# Changes to a nanobody against a KTSC domain-containing protein

The target was a KTSC domain-containing protein from Rhizobiaceae.

Target sequence: MHRIAVSSRLIAEIAYDPDRQHLDVTFQDGVVRELAQVPTKTVSGLLTATSPGSYYMTYIRKVFPRRDGTAASQSARTA

Starting nanobody, numbered sequentially rather than by an antibody scheme: QVQLVESGGGLVQAGGSLRLSCAASGSIGSIFVMGWYRQAPGKQRELVATIDFDGDIKYADSVKGRFTISRDNAKNTVYLQMNSLKPEDTAVYYCRHILEYSSYFADYWGQGTQVTVSS

Predicted structure:
Amino acid sequence: MHRIAVSSRLIAEIAYDPDRQHLDVTFQDGVVRELAQVPTKTVSGLLTATSPGSYYMTYIRKVFPRRDGTAASQSARTA
Amino acid sequence: QVQLVESGGGLVQAGGSLRLSCAASGSIGSIFVMGWYRQAPGKQRELVATIDFDGDIKYADSVKGRFTISRDNAKNTVYLQMNSLKPEDTAVYYCRHILEYSSYFADYWGQGTQVTVSS
């Protein structure tokens, strides 16, 4: 996975595997969300956005499925 | 290691033009995204223009039609042509490259170049 720190009040870091389209989002509180089927263009959008946190909430948070153990794209663990 | 060197900033009258350049040197991986950001005094740094790995270009709404981003991949250089400059464009302009290596992304910023547009 390719890791990069994110300047955001919400997000601390992401890790992305472009071949598998897996995106792991580490939040400032240490919670990690593991997502699948995330296009590389979406990762580019997140990293270039003026507000990566706003981009995540709008285009990522409820759009892509979670991997294993959390199968539902659901918000019980948000925030 | 990669270094980004901006050039082309300066003082210009409103309605004028400037061209910024950002040359990357060092161990260049694959370019994931390259672009320009700016920060005016007392404001947050904001996106101005980017080119992604597919060559897709994005602009901030405030600069569309006035600014043009381009690149020369052989020279690892990105440009920002700024036309019809306004006092509101006054800021420090930063070059940014996000590079993709085999096992990581690397995020590089230039030191910034001042652009001042007088009325």
């Amino acid at each position: 996975m390719h890791r990069i720190a994110v300047s955001s009040r919400l997000i601390a870091e992401i890790a992305y595997d472009p071949d598998r389209q897996h995106l792991d989002v580490t939040f400032q509180d240490g919670v990690v969300r593991e997502l699948a089927q995330v296009p590389t263009k979406t990762v580019s959008g997140l990293l270039t956005a003026t507000s990566p946190g706003s981009y995540y909430m709008t285009y990522i948070r409820k759009v892509f499925p979670r991997r294993d153990g959390t199968a539902a794209s659901q918000s019980a663990r948000t925030a | 290691q990669v270094q980004l060197v901006e050039s082309g900033g300066g003082l210009v009258q409103a309605g004028g033009s400037l061209r910024l350049s950002c040359a990357a040197s060092g161990s260049i991986g694959s370019i994931f995204v390259m672009g320009w950001y700016r920060q005016a005094p007392g404001k947050q740094r904001e996106l101005v223009a980017t080119i992604d790995f597919d060559g897709d270009i994005k602009y901030a709404d405030s600069v569309k039609g006035r600014f043009t981003i381009s690149r020369d991949n052989a020279k690892n250089t990105v440009y920002l042509q700024m036309n019809s400059l306004k006092p509101e464009d006054t800021a420090v302009y930063y070059c940014r490259h996000i590079l993709e290596y085999s096992s990581y992304f690397a995020d590089y910023w230039g030191q910034g170049t001042q652009v001042t547009v007088s009325s």

All structures and binding effects here came from computational prediction, and none was measured in a lab.

## Round 1: D52P/S102N

It would seem that D52P/S102N left predicted affinity lower than that of the starting design, which stayed the reference. The binder's D52, in CDR2, had formed a salt bridge with target K41. Uncharged proline only grazed target S44, and neighbouring binder F53 lost its contacts with target T40 and K41. In CDR3, N102 kept serine's backbone hydrogen bond to target H2, so proline looked the likelier cause, though it was not tested alone.

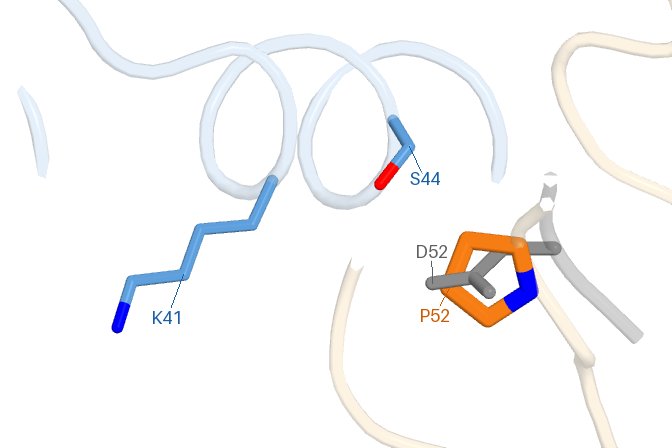
D52P beside target K41 and S44, with the old side chain in gray, the new one in orange and target residues in blue. Dashes in these pictures mark polar contacts in a single prediction; the discussion ignores those that don't recur across predictions.

## Round 2: F32S/V33I

Provided F32S/V33I was present, the binder's hold was predicted to loosen sharply. In the reference's CDR1, F32 lay against target T40, V43, S44 and L47, all helical residues, while V33 met target T48. The variant could not be placed reliably. Losing the aromatic ring or crowding position 33 could each have contributed.

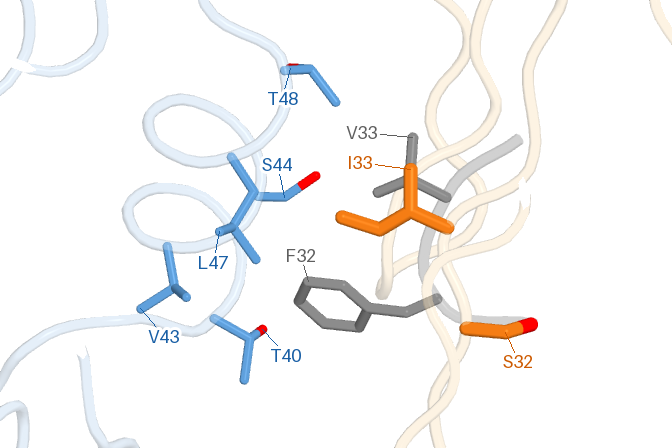
F32S/V33I with target T40, V43, S44, L47 and T48.

## Round 3: F53I/S102N

With F53I/S102N, the binder ranked above the reference in predicted binding, and both changes were carried forward. In CDR2, F53 had rested on target T40 and K41, whereas isoleucine only brushed T40. Binder N102 kept the backbone bond to target H2. Elsewhere, binder D52 traded its salt bridge with target K41 for a hydrogen bond and packing with S44, and binder F32 reached target Y16. Those adjustments may explain the gain, but neither change could be credited alone.

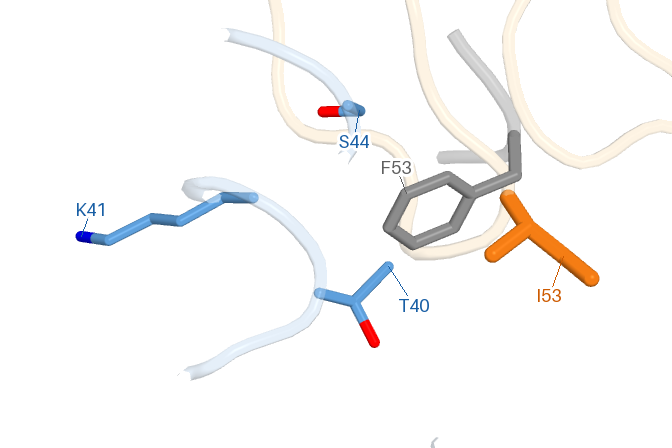
F53I near target T40, K41 and S44.

## Round 4: I98V

So here's the deal with I98V: it was predicted to bind far worse. The binder's I98, in CDR3, had touched target L47, and with valine no dependable binding arrangement emerged. Valine is just one carbon smaller, which suggested that this hydrophobic contact needed a precise fit.

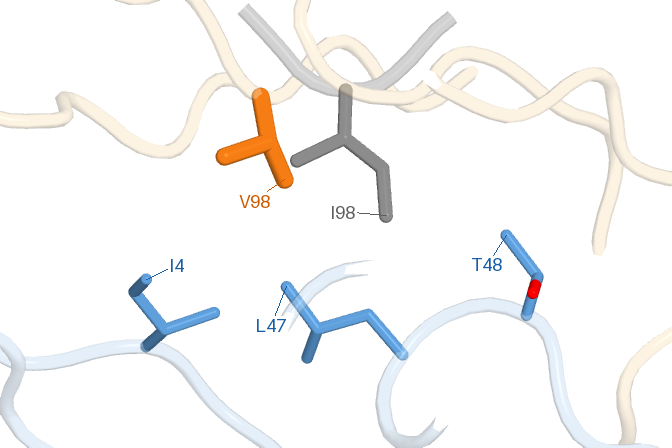
I98V with target I4, L47 and T48.

## Round 5: T50L/D54Q

The computed verdict on T50L/D54Q was a regression from the reference. Both CDR2 positions kept their partners, with binder L50 against target T48 and binder Q54 against target T40. Farther away, binder E100 lost a hydrogen bond to target H2. Extra bulk or the loss of negative charge near target K41 may have mattered, but the local contacts did not explain the drop.

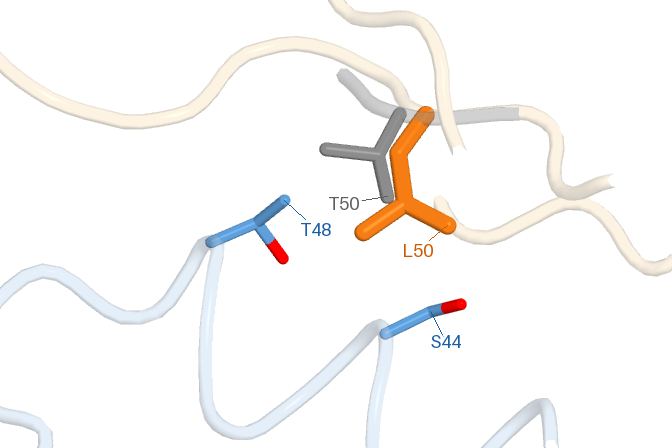
T50L beside target S44 and T48.

## Round 6: D52E

D52E appeared to leave modelled affinity much lower. The reference's D52 sat against target S44 and hydrogen-bonded to it, while the glutamate variant had no trustworthy placement. Since the charge was unchanged, the extra length was presumably hard to accommodate in this version of the interface.

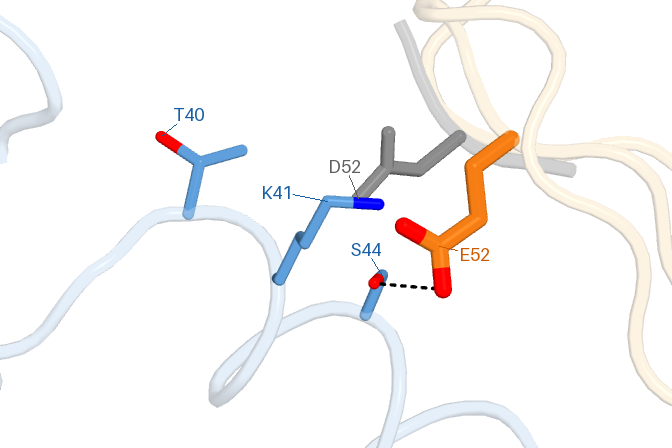
D52E with target T40, K41 and S44.

## Round 7: I53V/E100D

Once I53V/E100D was in place, the binder's grip was expected to loosen. Binder V53 skimmed target T40, just as isoleucine had. In CDR3, D100 preserved glutamate's packing and hydrogen bond with target H2, but adjacent binder Y101 lost its backbone bond to that histidine. The shorter acid may have tugged the loop out of position, although the two changes were not separated.

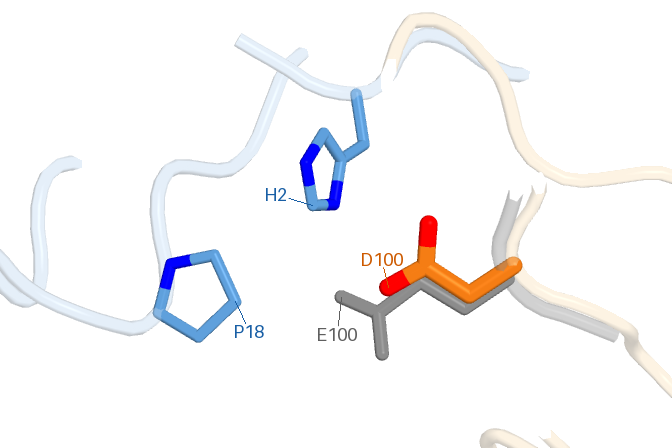
E100D near target H2 and P18.

## Round 8: F32Y/V33H

With F32Y/V33H, predicted binding fell far below the reference. Binder F32 had been nestled among target Y16, T40, V43, S44 and L47, and binder V33 against target S44 and T48. Both replacements added size and polarity where the fit was probably close. That remained an inference, because the variant's position on the target was uncertain.

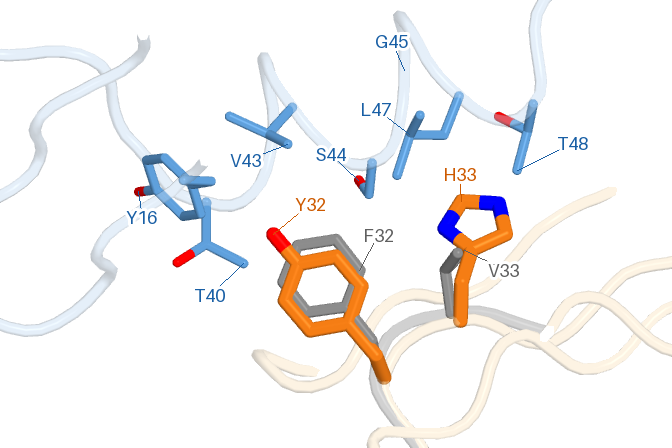
F32Y/V33H laid onto the earlier design's pose, with target Y16, T40, V43, S44, G45, L47 and T48.

## Round 9: V33I

Here's how V33I came out: it bound far worse in the prediction. The binder's valine had fitted against target S44 and T48, and isoleucine gave no convincing complex. One added carbon was apparently too much so close to the helix. This also meant that the loss in round 2 could not simply be blamed on F32S.

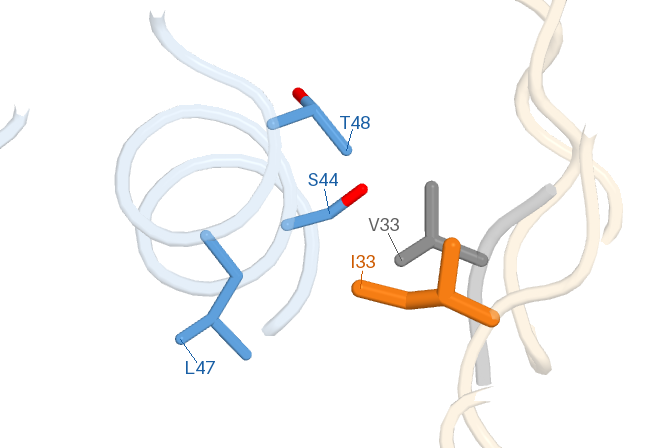
V33I beside target S44, L47 and T48.

## Round 10: F32L

F32L went down as a predicted step back from the reference. Leucine found no lasting contact in the patch that the binder's ring had covered, and the pose shifted. Binder D54 and D56 gained salt bridges to target K41, and binder K58 bonded to target T48. However, binder V33 lost its contact with target S44, binder D52 its hydrogen bond to S44, and framework Y37 its bond to the target's T48 backbone. Hydrophobicity alone seemed no substitute for the broad, flat ring.

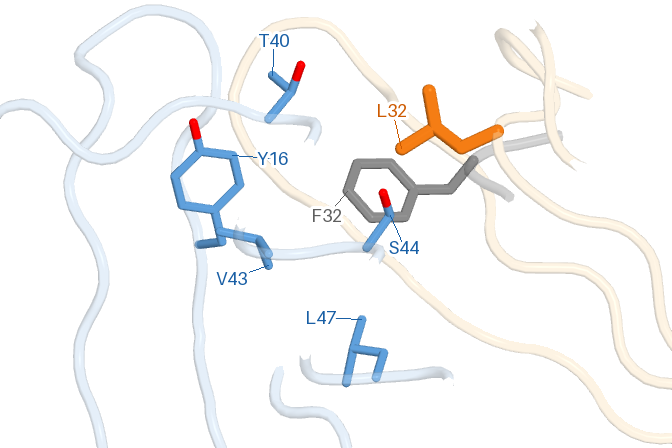
F32L with target Y16, T40, V43, S44 and L47.

## Round 11: D56P

It would seem that D56P left computed affinity far lower. The binder's D56, in CDR2, had leaned on target K41, and the proline variant could not be positioned with confidence. Proline both removed an acid near that lysine and restricted the backbone, and either could have done the damage.

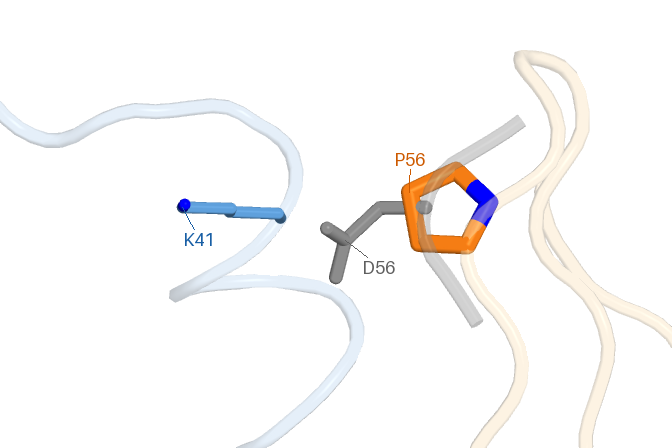
D56P next to target K41.

## Round 12: F105Q

Provided F105Q was present, the modelled hold on the target loosened greatly. In CDR3, F105 had contacted target H2, I4, Y16 and L47, while its backbone hydrogen-bonded to that of target R3. No reliable complex came out for glutamine, whose polar amide was probably a poor match for this largely hydrophobic patch.

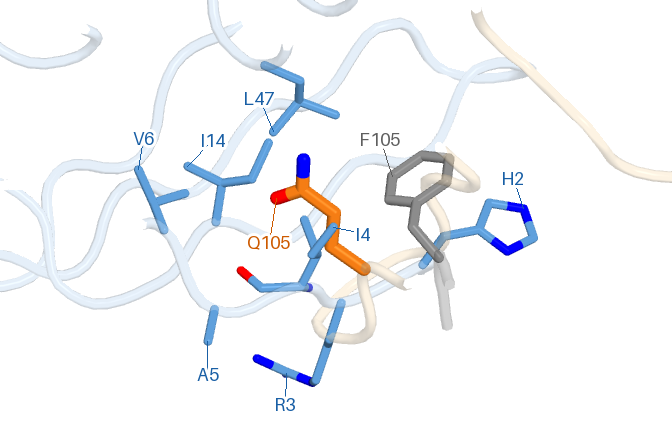
F105Q laid onto the earlier design's pose, with target H2, R3, I4, A5, V6, I14 and L47.

## Round 13: D56Q/I98Y

With D56Q/I98Y, the design was predicted to rank far below the reference as a binder. Its Q56 kept only a glancing contact with target K41. Binder Y98 retained target L47 and added I4, binder Y104 reached target R3 and A5, and binder D54 bonded to target T40. In exchange, binder R96 lost its bond to the target's L47 backbone, and binder E100 let go of target H2. The larger ring may have displaced CDR3, though the missing acid could also have counted.

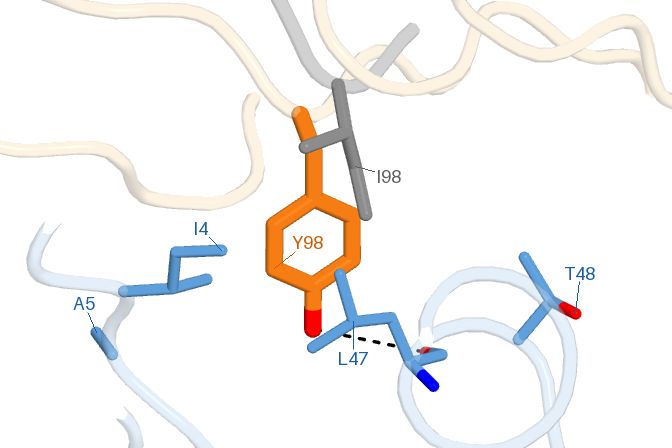
I98Y among target I4, A5, L47 and T48.

## Round 14: F32N/I98L

So here's the deal with F32N/I98L: its predicted binding was far worse. Binder N32 offered a hydrogen bond to target S44 in place of the ring's broad packing, while binder L98 kept target L47 and added S44. The pose moved, bringing binder D52, D54 and D56 into salt bridges with target K41 but breaking the bonds from binder Y37 and D52 to target T48 and S44, respectively. As in round 10, new charge pairs did not appear to make up for what was lost.

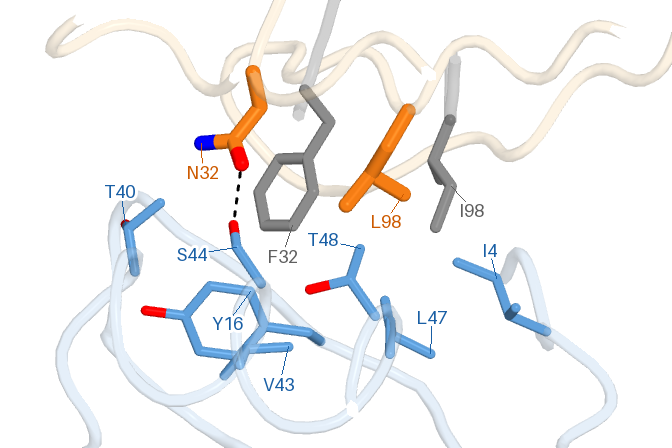
F32N/I98L with target I4, Y16, T40, V43, S44, L47 and T48.

## Round 15: D52E/F105L

The computed verdict on D52E/F105L was an improvement, and this variant became the reference. In a shifted pose, binder E52 kept aspartate's interactions with target S44 and also formed a salt bridge with K41. Binder L105 held on to target I4 and Y16 but gave up H2, R3 and L47. Binder D54 moved from target T40 to a salt bridge with K41, and the binder's own framework L47 met target T48. Binder F32 lost target Y16, and binder Y37 its bond to target T48.

D52E alone had been very costly on the same reference. Perhaps the smaller, still hydrophobic leucine let the binder settle where glutamate fitted, but F105L was never tried alone.

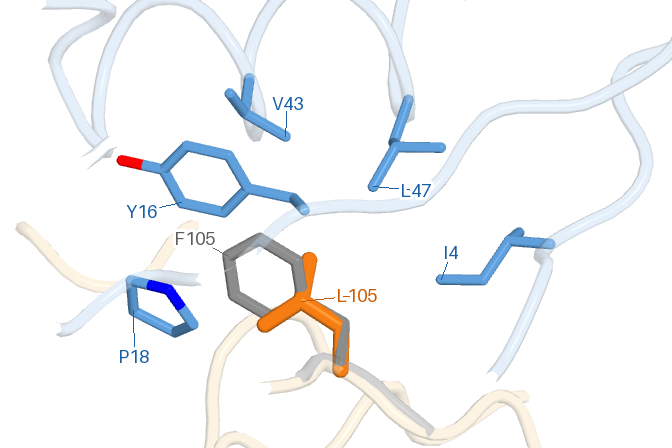
F105L, with the old binder laid onto the new pose, near target I4, Y16, P18, V43 and L47.

## Round 16: E52H/D54E

E52H/D54E seemed to leave predicted affinity much lower. Both binder positions lost their salt bridges to target K41, and the nanobody adopted a different pose. Its H52 lay against target F27, D29 and V31, bonding to D29, while its E54 paired with target R33 and R61. The relocation more likely reflected a disrupted K41 site than a useful alternative.

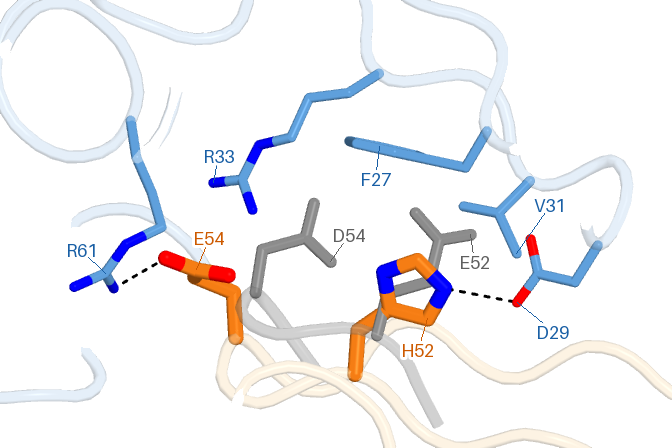
E52H/D54E, with the old binder laid onto the new pose, near target F27, D29, V31, R33 and R61.

## Round 17: I53F

Provided I53F was present, the binder's hold was predicted to tighten, and the change was carried forward. Binder I53 had no consistent partner in the reference, whereas the restored phenylalanine covered target T40, K41 and S44, plausibly thanks to its greater reach. This reversed part of round 3. Either the preferred residue depended on the pose, or that earlier gain had owed more to S102N.

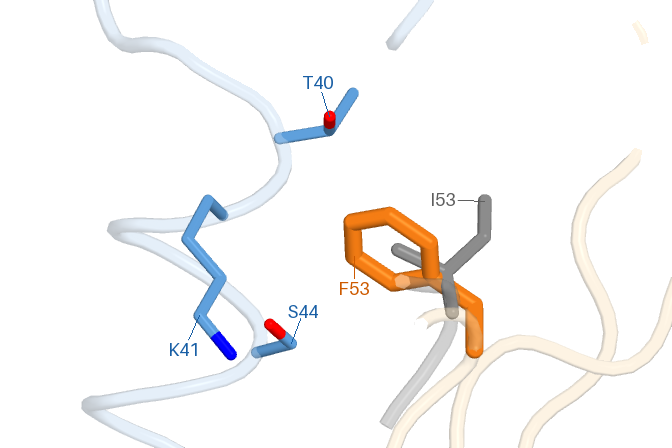
I53F against target T40, K41 and S44.

## Round 18: E52Y/N102H

With E52Y/N102H, modelled binding landed far below the reference. Binder Y52 still touched target S44 and T48 and bonded to T48, but lacked glutamate's K41 salt bridge and S44 hydrogen bond. Binder H102 contacted and hydrogen-bonded to target D19, replacing a backbone-to-backbone bond. Binder R96 gained a bond to the target's L47 backbone, while binder F32, V33 and L47 lost target L47, S44 and T48, respectively. The missing charge and poorer helix packing were plausible causes, with neither change isolated.

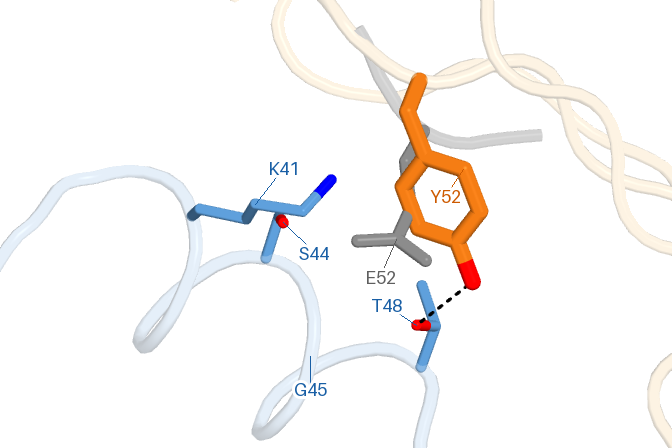
E52Y with target K41, S44, G45 and T48.

## The best design

The round 17 design was the best overall, with predicted binding far better than the start. Because position 53 had reverted, its net changes were D52E/S102N/F105L.

Final sequence: QVQLVESGGGLVQAGGSLRLSCAASGSIGSIFVMGWYRQAPGKQRELVATIEFDGDIKYADSVKGRFTISRDNAKNTVYLQMNSLKPEDTAVYYCRHILEYNSYLADYWGQGTQVTVSS

In its confidently modelled interface, CDR1 and CDR2 covered the target's helical face from T40 to T48, helped by binder framework L47 and CDR3's I98. Other CDR3 residues reached target H2, I4, Y16, P18 and D19.

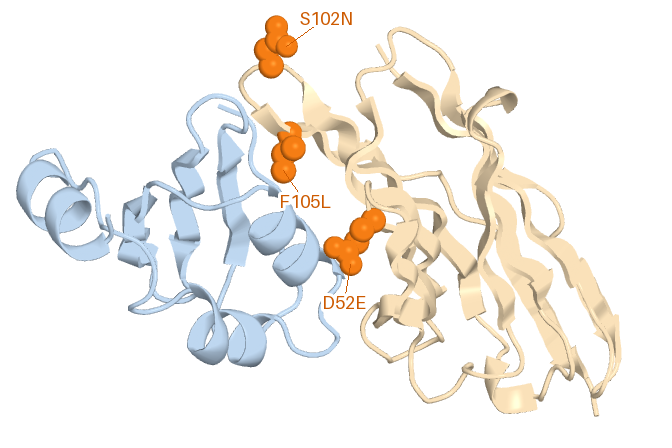
The whole final complex, with the target in pale blue, the binder in pale orange and side chains that differ from the start as orange spheres.

## What this target wants from a binder

The predictions favored closely fitted hydrophobic side chains against the target helix: phenylalanine at binder position 32, valine at 33, isoleucine at 98 and, in the final pose, phenylalanine at 53. Binder position 105 did well with a hydrophobic residue facing target I4 and Y16, best of all leucine paired with glutamate at 52.

Around target K41 they favored acids, supplied by binder E52, D54 and D56, with E52 also bonding to target S44. Every variant that removed one of those charges fared worse, although most carried a second change. Binder N102 met target D19 through its backbone, so its side-chain preference remained unclear.

The predictions argued against replacing binder F32, adding even one carbon at 33 or removing one at 98, putting glutamine at 105, or introducing proline at the acidic CDR2 positions. They also cautioned against judging a change outside its context, since D52E was favored only together with F105L.